# Reading a nanobody interface on a Pseudomonas DUF2388 protein

The target, a DUF2388 domain-containing protein from Pseudomonas: MITVDGMSDISGLKKRVYSVEEIEASRYYLASDGMLQAAYFTSALQRFRQESPDSELNDLAVAALISSQ

The starting binder, a nanobody: QVQLQESGGGLVQPGGSLRLSCAASGFTFSNYWMSWVRQAPEKGLEWVSTIEENGNLTYYKDSVKGRFTVSRDNAKNTLYLQMNSLKPEDAAQYYCARFNGRNAHYGRTGVDLRGQGTQVTVSS

A model of the two together, with the target as the first chain:
Amino acid sequence: MITVDGMSDISGLKKRVYSVEEIEASRYYLASDGMLQAAYFTSALQRFRQESPDSELNDLAVAALISSQ
Amino acid sequence: QVQLQESGGGLVQPGGSLRLSCAASGFTFSNYWMSWVRQAPEKGLEWVSTIEENGNLTYYKDSVKGRFTVSRDNAKNTLYLQMNSLKPEDAAQYYCARFNGRNAHYGRTGVDLRGQGTQVTVSS
């Protein structure tokens, strides 16, 4: 199940639900300094950008945010 | 003053082993993720492995999983890479790199310091 009610900032007023695969792909994207981009991270990033259009986080910072979930 | 110094490279036969070390100085080593990256002649930089600040999580490029082991000793400010079952395609200059991993500051995540490297040569 995927939820979109996690549009909060990192303060956690609402939490996004990312799948285990998305979290793991985000961890690898971050750990590889962006050199390894799996499809699950591409998908999670696209969803983040749609749900948080005003965010100024770059892709590595988004990966750090998702991987901390 | 902030420095990373790699050592332990050398010439090895295919199937052999090497252990690389990286001595860190001038910063609080235990606050940072650390990475190994490598570069072969005429190739771009290739990520090899990353280890979180406490060593609890490690990450490997698929082609080295099961053969390489990254570790750290925070009391000695030292990062290690144990490389077993070496193949000719592993031959490269290996660099240790400091990584700012968990703080999502705008524009600050990622590698921010790299050493000069140590050469690994694998010859038949």

The site includes two helical stretches of the target, one bearing Arg27, Tyr28, Leu30, Ala31 and Ser32, the other Leu60, Ala61 and Ala64. Nearby target loops supply Asp33, Met35 and Asn58. Numbering runs sequentially along each chain and follows no antibody scheme.

All structures and binding effects here are computed, not measured. Each mutant is built from, and compared with, the best design so far, called the parent. Replacements are always in the binder and carry forward only where stated.

## CDR3 and the residues around target Ala31

G101Y + G110H replaces two CDR3 glycines. Gly101 grazes target Leu30 and Ala64, and Gly110 grazes target Asp33 and Leu60. Predicted binding by this mutant trails that of the parent. It has no reliable placement on the target, perhaps because the rings need room that glycine does not.

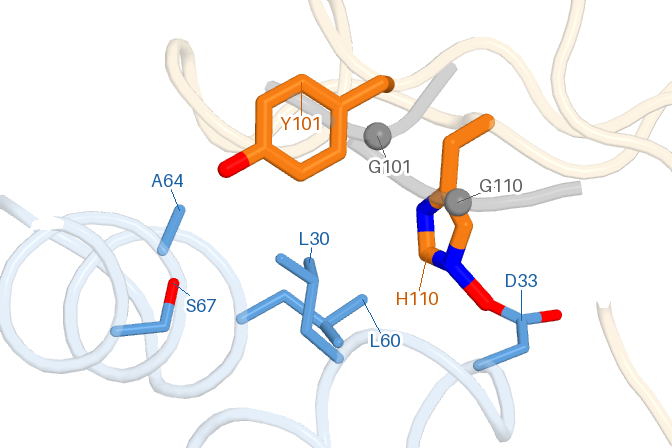
G101Y + G110H near target Leu30, Asp33, Leu60 and Ala64, with old side chains gray, new ones orange and target residues blue. The close-ups each come from a single predicted structure, whose polar contacts are dashed; the text goes by what most predictions agree on, which may be fewer bonds.

Y106K + G110R puts positive charges at Tyr106, which rests on target Leu57, and at Gly110, beside target Asp33. The pair is worth a look because it severely impairs modelled binding. No clear complex emerges, so a nearby aspartate seems insufficient reason to add arginine.

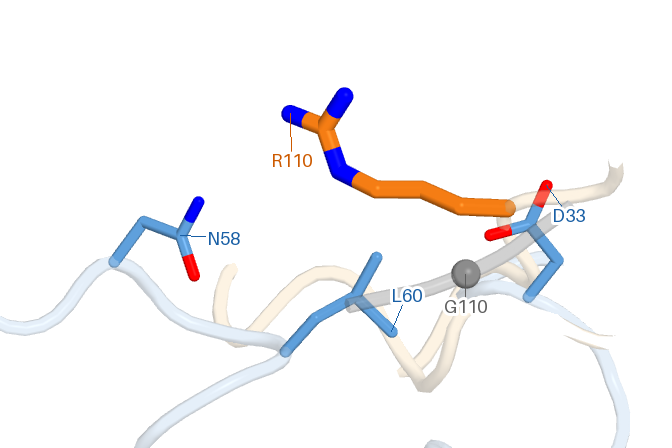
G110R, laid onto the parent's pose, with target Asp33, Asn58 and Leu60.

S35T + Y59F + F99L alters three neighbours of target Ala31. Ser35 only brushes it, Tyr59 also covers target Arg27 and Tyr28, and Phe99 also meets target Leu30 and Asp33. With these replacements, predicted binding appears greatly diminished. The docking becomes uncertain, suggesting that even conservative changes can together spoil a close fit.

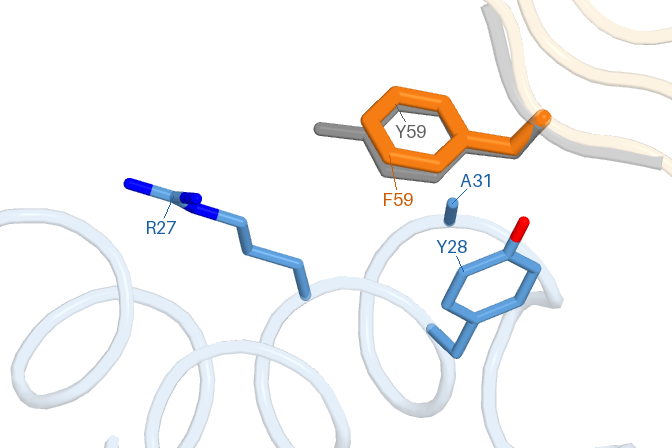
Y59F, laid onto the parent's pose, with target Arg27, Tyr28 and Ala31.

Y59R + Y106A exchanges the tyrosine lying over target Arg27, Tyr28 and Ala31 and the one touching target Leu57. Computed binding falls far behind the parent's. The new contacts cannot be trusted, but losing both rings and placing an arginine near target Arg27 are plausible costs.

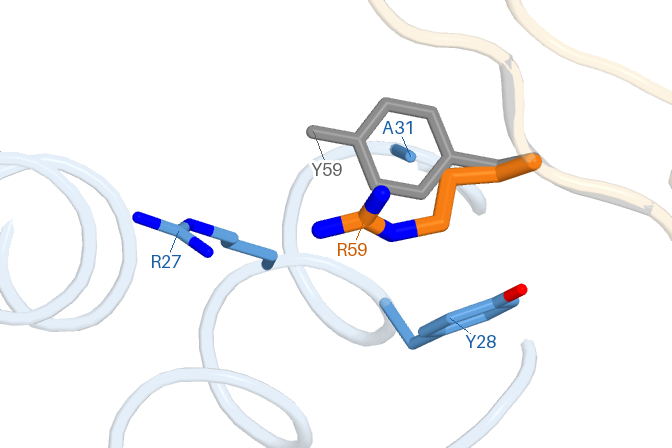
Y59R, overlaid on the parent's pose, beside target Arg27, Tyr28 and Ala31.

W33V + T50W + F99Y redistributes aromatic bulk. Binder Trp33 and Phe99 both press against target Leu30 and Ala31, while Thr50 hydrogen-bonds to that alanine's backbone. The notable result is a steep drop in predicted binding. No dependable arrangement is found, possibly because tryptophan cannot fit threonine's space and valine cannot cover tryptophan's.

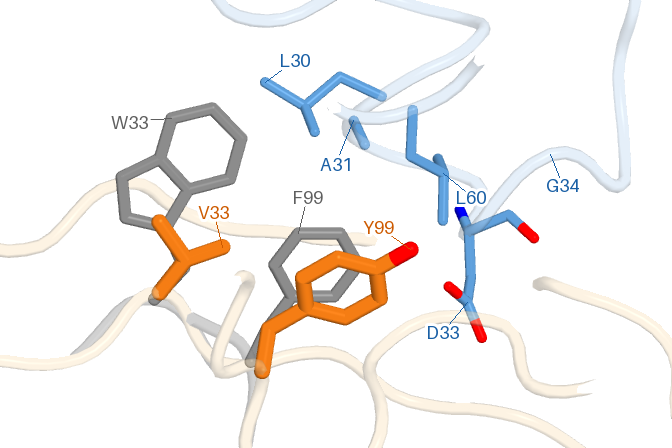
W33V + F99Y, laid onto the parent's pose, around target Leu30, Ala31 and Asp33.

Y106K + T109M changes the CDR3 residues that lean on target Leu57 and Leu60, respectively. In their presence, modelled binding appears enhanced, and this mutant becomes the parent. Met109 reaches target Leu30 and Ala64, Lys106 finds no lasting partner, and binder Trp33 loses touch with target Ala31. Flexible, nonpolar methionine probably suits this hydrophobic patch, though it is not tested alone. Since Y106K is tolerated here, G110R is the likelier source of the earlier pair's loss.

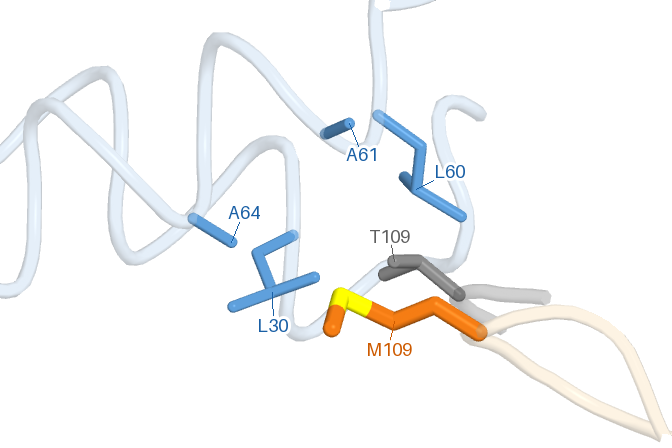
T109M among target Leu30, Leu60, Ala61 and Ala64.

## The target backbone from Leu30 to Asp33

S35N + T50S + R108K changes Ser35, at the fringe of target Ala31, Thr50, which bonds to it, and Arg108, which has no stable contact. Predicted binding lags far behind that of the new parent. The complex is poorly defined. Serine keeps threonine's hydroxyl but lacks its methyl group, so lost packing may contribute.

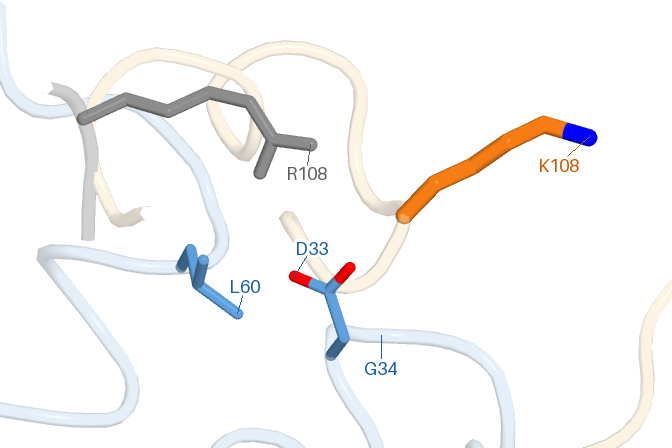
R108K, laid onto the parent's pose, with target Asp33, Gly34 and Leu60.

T50A + V111P replaces the threonine bonded to target Ala31 and the valine resting against target Asp33. The pair merits attention for sharply weakening computed binding. No convincing docking remains. Alanine has no hydroxyl to offer and proline constrains the CDR3 backbone, either of which could be responsible.

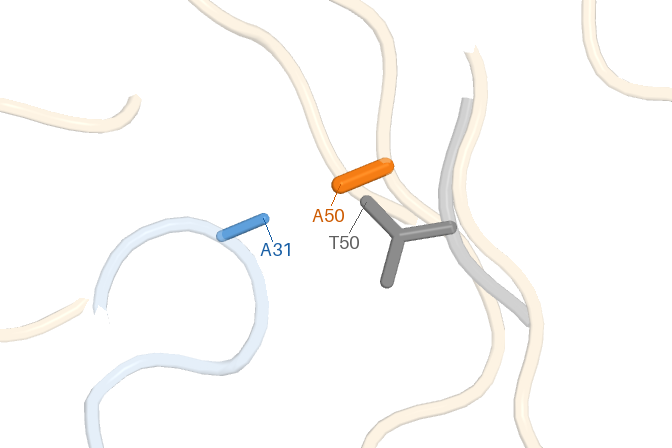
T50A beside target Ala31.

F99W + G101S enlarges Phe99, which sits against target Leu30, Ala31 and Asp33, and Gly101, now without a regular partner. With both present, predicted binding appears much reduced. The binder's position is unresolved, and one reading is that tryptophan outgrows a space suited to phenylalanine.

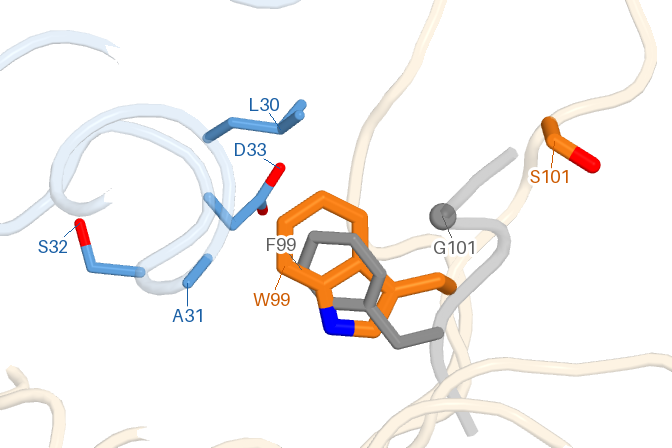
F99W + G101S with target Leu30, Ala31, Ser32 and Asp33.

S35R + V111L lengthens the serine skimming target Ala31 and the valine touching target Asp33. Modelled binding falls short of the parent's. Arg35 hydrogen-bonds to the backbone of target Leu30 and Ala31, but the binder shifts. Despite some gains elsewhere, Leu111 and Phe99 lose target Asp33, and framework Leu45 and Trp47 lose target Met35 and Tyr28, respectively. The new bonds apparently do not repay the lost packing.

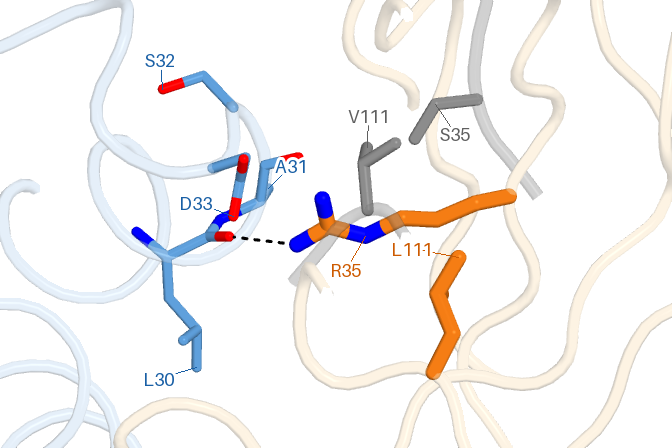
S35R + V111L with target Leu30, Ala31, Ser32 and Asp33.

S35M + R108Y + G110Y involves Ser35, just reaching target Ala31, the unengaged Arg108, and Gly110, just reaching target Asp33 and Leu60. This mutant is instructive because it badly impairs predicted binding. No credible complex results, hinting that small residues with faint contacts may have little spare room around them.

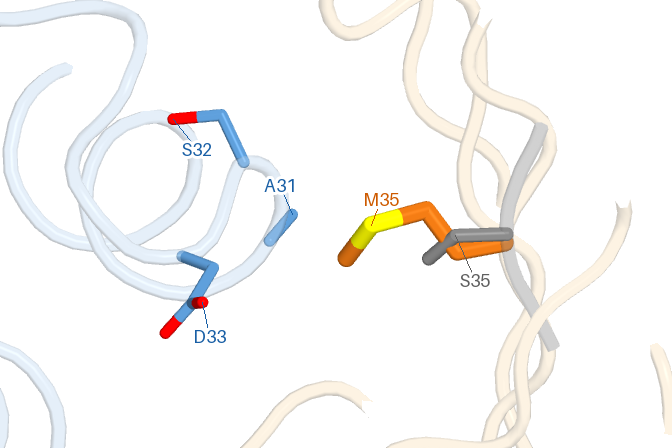
S35M near target Ala31, Ser32 and Asp33.

T50V + F99R + V111H replaces three residues that together contact target Leu30, Ala31 and Asp33. In their presence, computed binding appears heavily diminished. The geometry is doubtful, but valine cannot make Thr50's side-chain hydrogen bond, and arginine probably suits target Leu30 less well than a nonpolar ring does.

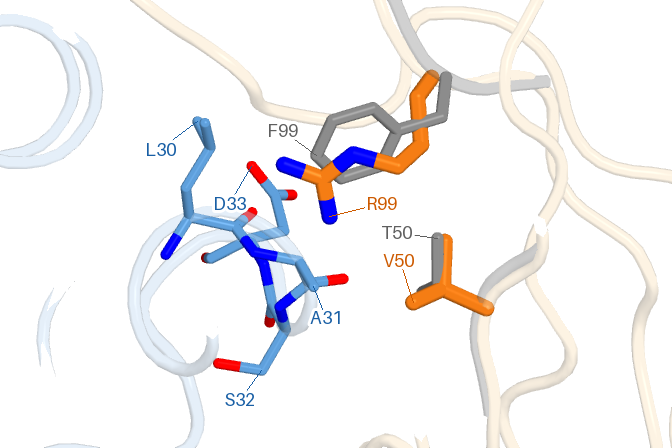
T50V + F99R, laid onto the parent's pose, with target Leu30, Ala31 and Asp33.

## The binder loops between target Leu30 and Leu60

L57Y + A104L + K106Y changes the binder's own Leu57, in CDR2, along with Ala104 and Lys106 in CDR3. None consistently touches the target. Predicted binding by this mutant surpasses that of the parent, and all three replacements carry forward. The new side chains make no persistent contacts either, although binder Trp33 regains target Ala31 and Tyr59 meets target Arg27. The contacts do not really explain the gain, which may be indirect.

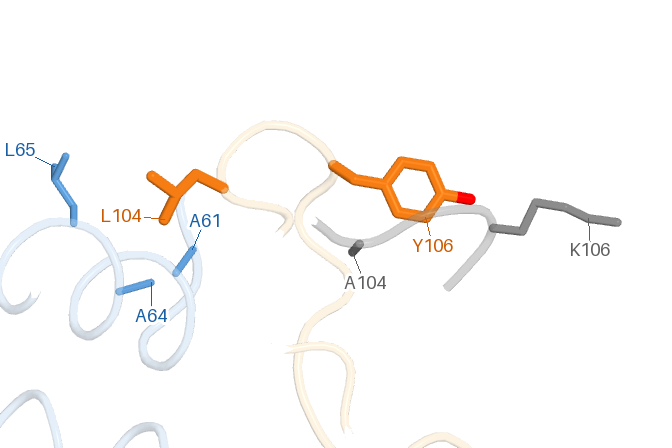
A104L + K106Y near target Ala61, Ala64 and Leu65, with the old binder laid onto the new pose.

G101L + M109K replaces the unengaged Gly101 and Met109, which by now lies against target Leu30, Leu60 and Ala64. The pair is worth a look because it greatly improves modelled binding, making this mutant the parent. Leu101 covers target Leu30, while Lys109 runs along target Leu60 and Asp33 and hydrogen-bonds to the aspartate's backbone. Binder Leu104 now settles on target Leu60 and Ala61, and the Gly110 backbone bonds to target Asp33. Leucine may take over methionine's hydrophobic role and let CDR3 seat more closely, but neither replacement is isolated.

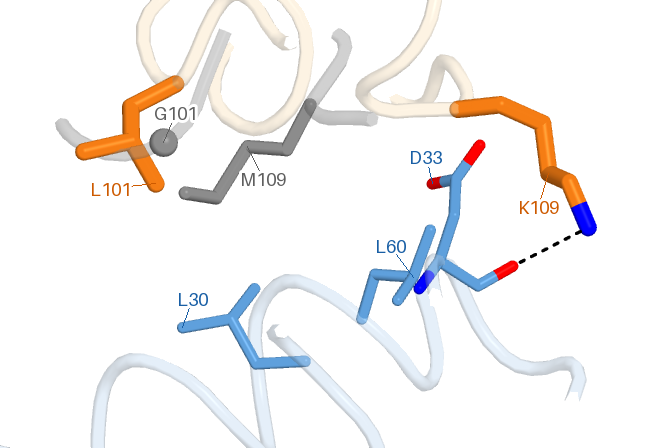
G101L + M109K near target Leu30, Asp33 and Leu60, with the old binder laid onto the new pose.

## Contacts at target Asn58, Asp33 and Ala31

G107Y + K109G changes Gly107, whose backbone bonds to target Asn58, and Lys109, which bonds to target Asp33. With this pair, predicted binding appears diminished. Both positions keep only glancing contact, and the Val111 backbone loses its bond to target Asp33. Binder Leu104 and His105 pick up target Asn58 and Leu57, respectively, which suggests a loop that rearranges without fully compensating.

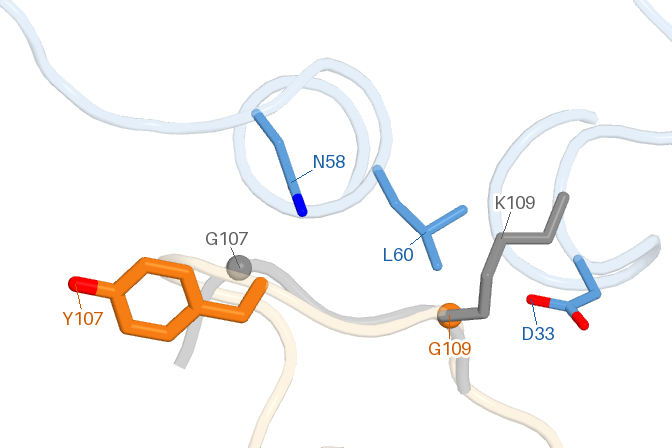
G107Y + K109G with target Asp33, Asn58 and Leu60.

F99I + G110I replaces the ring against target Leu30 and Asp33 and the glycine whose backbone bonds to that aspartate. Computed binding trails the parent's. Ile110 keeps the bond and, along with Leu104, reaches target Leu30, but Ile99 merely brushes target Ala31. Binder Leu101 loses target Leu30, and Trp47 loses its packing against target Ala31. Isoleucine seems a poor stand-in for the flat ring, though crowding at 110 could also matter.

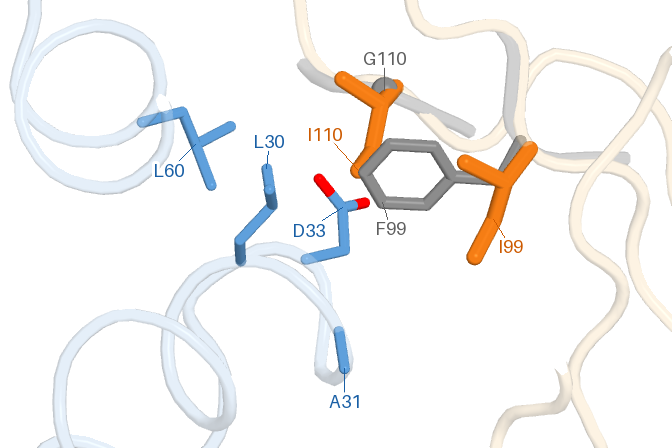
F99I + G110I with target Leu30, Ala31, Asp33 and Leu60.

K109G + V111I alters two residues that each touch and hydrogen-bond to target Asp33. The pair is interesting because it hardly moves predicted binding, and the parent stays. Ile111 preserves valine's contacts, while Gly109 only skims target Asp33 and Leu60. Unless isoleucine compensates, the lysine is dispensable. That points toward G107Y in the earlier loss with K109G, and toward G101L in the large gain.

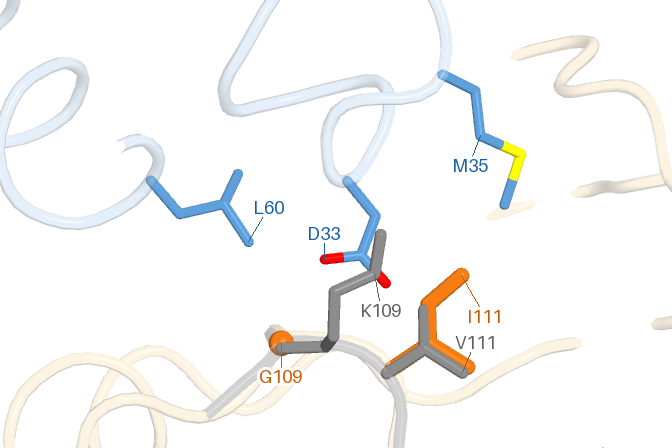
K109G + V111I with target Asp33, Met35 and Leu60.

T50M + L101V replaces the threonine bonded to target Ala31 and the leucine covering target Leu30. In their presence, modelled binding appears weaker. Met50 touches the alanine without a hydrogen bond, and Val101 has no regular contact. Binder Trp33, Tyr59 and Leu104 also give up some packing. The missing hydroxyl and the shorter reach at 101 are both likely costs.

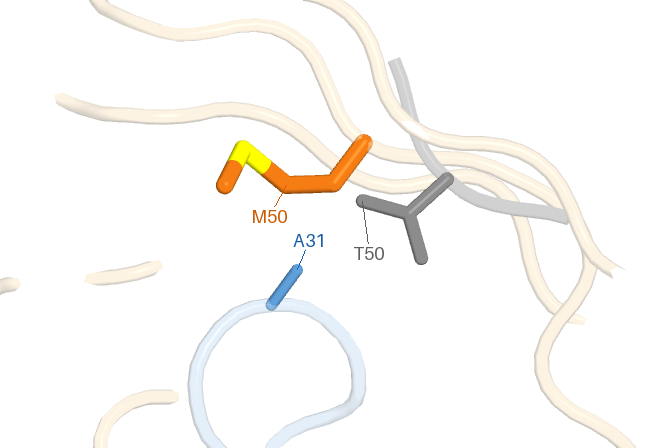
T50M beside target Ala31.

## The whole interface

The best design is the parent established by G101L + M109K. It differs from the start by L57Y + G101L + A104L + T109K and is predicted to bind far better, with a confidently modelled interface.

Its sequence: QVQLQESGGGLVQPGGSLRLSCAASGFTFSNYWMSWVRQAPEKGLEWVSTIEENGNYTYYKDSVKGRFTVSRDNAKNTLYLQMNSLKPEDAAQYYCARFNLRNLHYGRKGVDLRGQGTQVTVSS

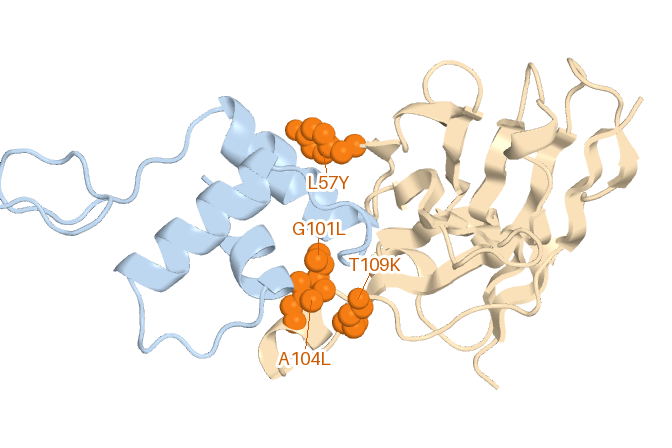
The final complex, with the target pale blue, the binder pale orange and side chains that differ from the start as orange spheres.

The predictions favor an aromatic cradle around the target's Leu30 and Ala31 helix, built from binder Trp33, Trp47, Tyr59 and Phe99, with framework Leu45 against target Met35. Binder Trp47 and Thr50 hydrogen-bond to the backbone of target Ala31, so position 50 appears to need a compact side chain offering both a hydroxyl and some packing. Every mutant that replaces Ser35, Thr50, Tyr59 or Phe99 has weaker predicted binding, although each carries other replacements too.

In CDR3, the predictions favor leucine-sized hydrophobic side chains at 101, for target Leu30, and at 104, for target Leu60 and Ala61. The loop's polar contacts come mostly from its backbone, with positions 107 and 108 bonding to target Asn58 and positions 110 and 111 to target Asp33. Position 109 looks permissive, and 111 appears to accept either valine or isoleucine.

The changes to avoid are added bulk at binder Ser35, Gly107 or Gly110, removal of Thr50's hydroxyl, and reshaping of Phe99's ring. In these models, the target rewards close nonpolar packing on its helices and a CDR3 whose backbone can lie against its loops.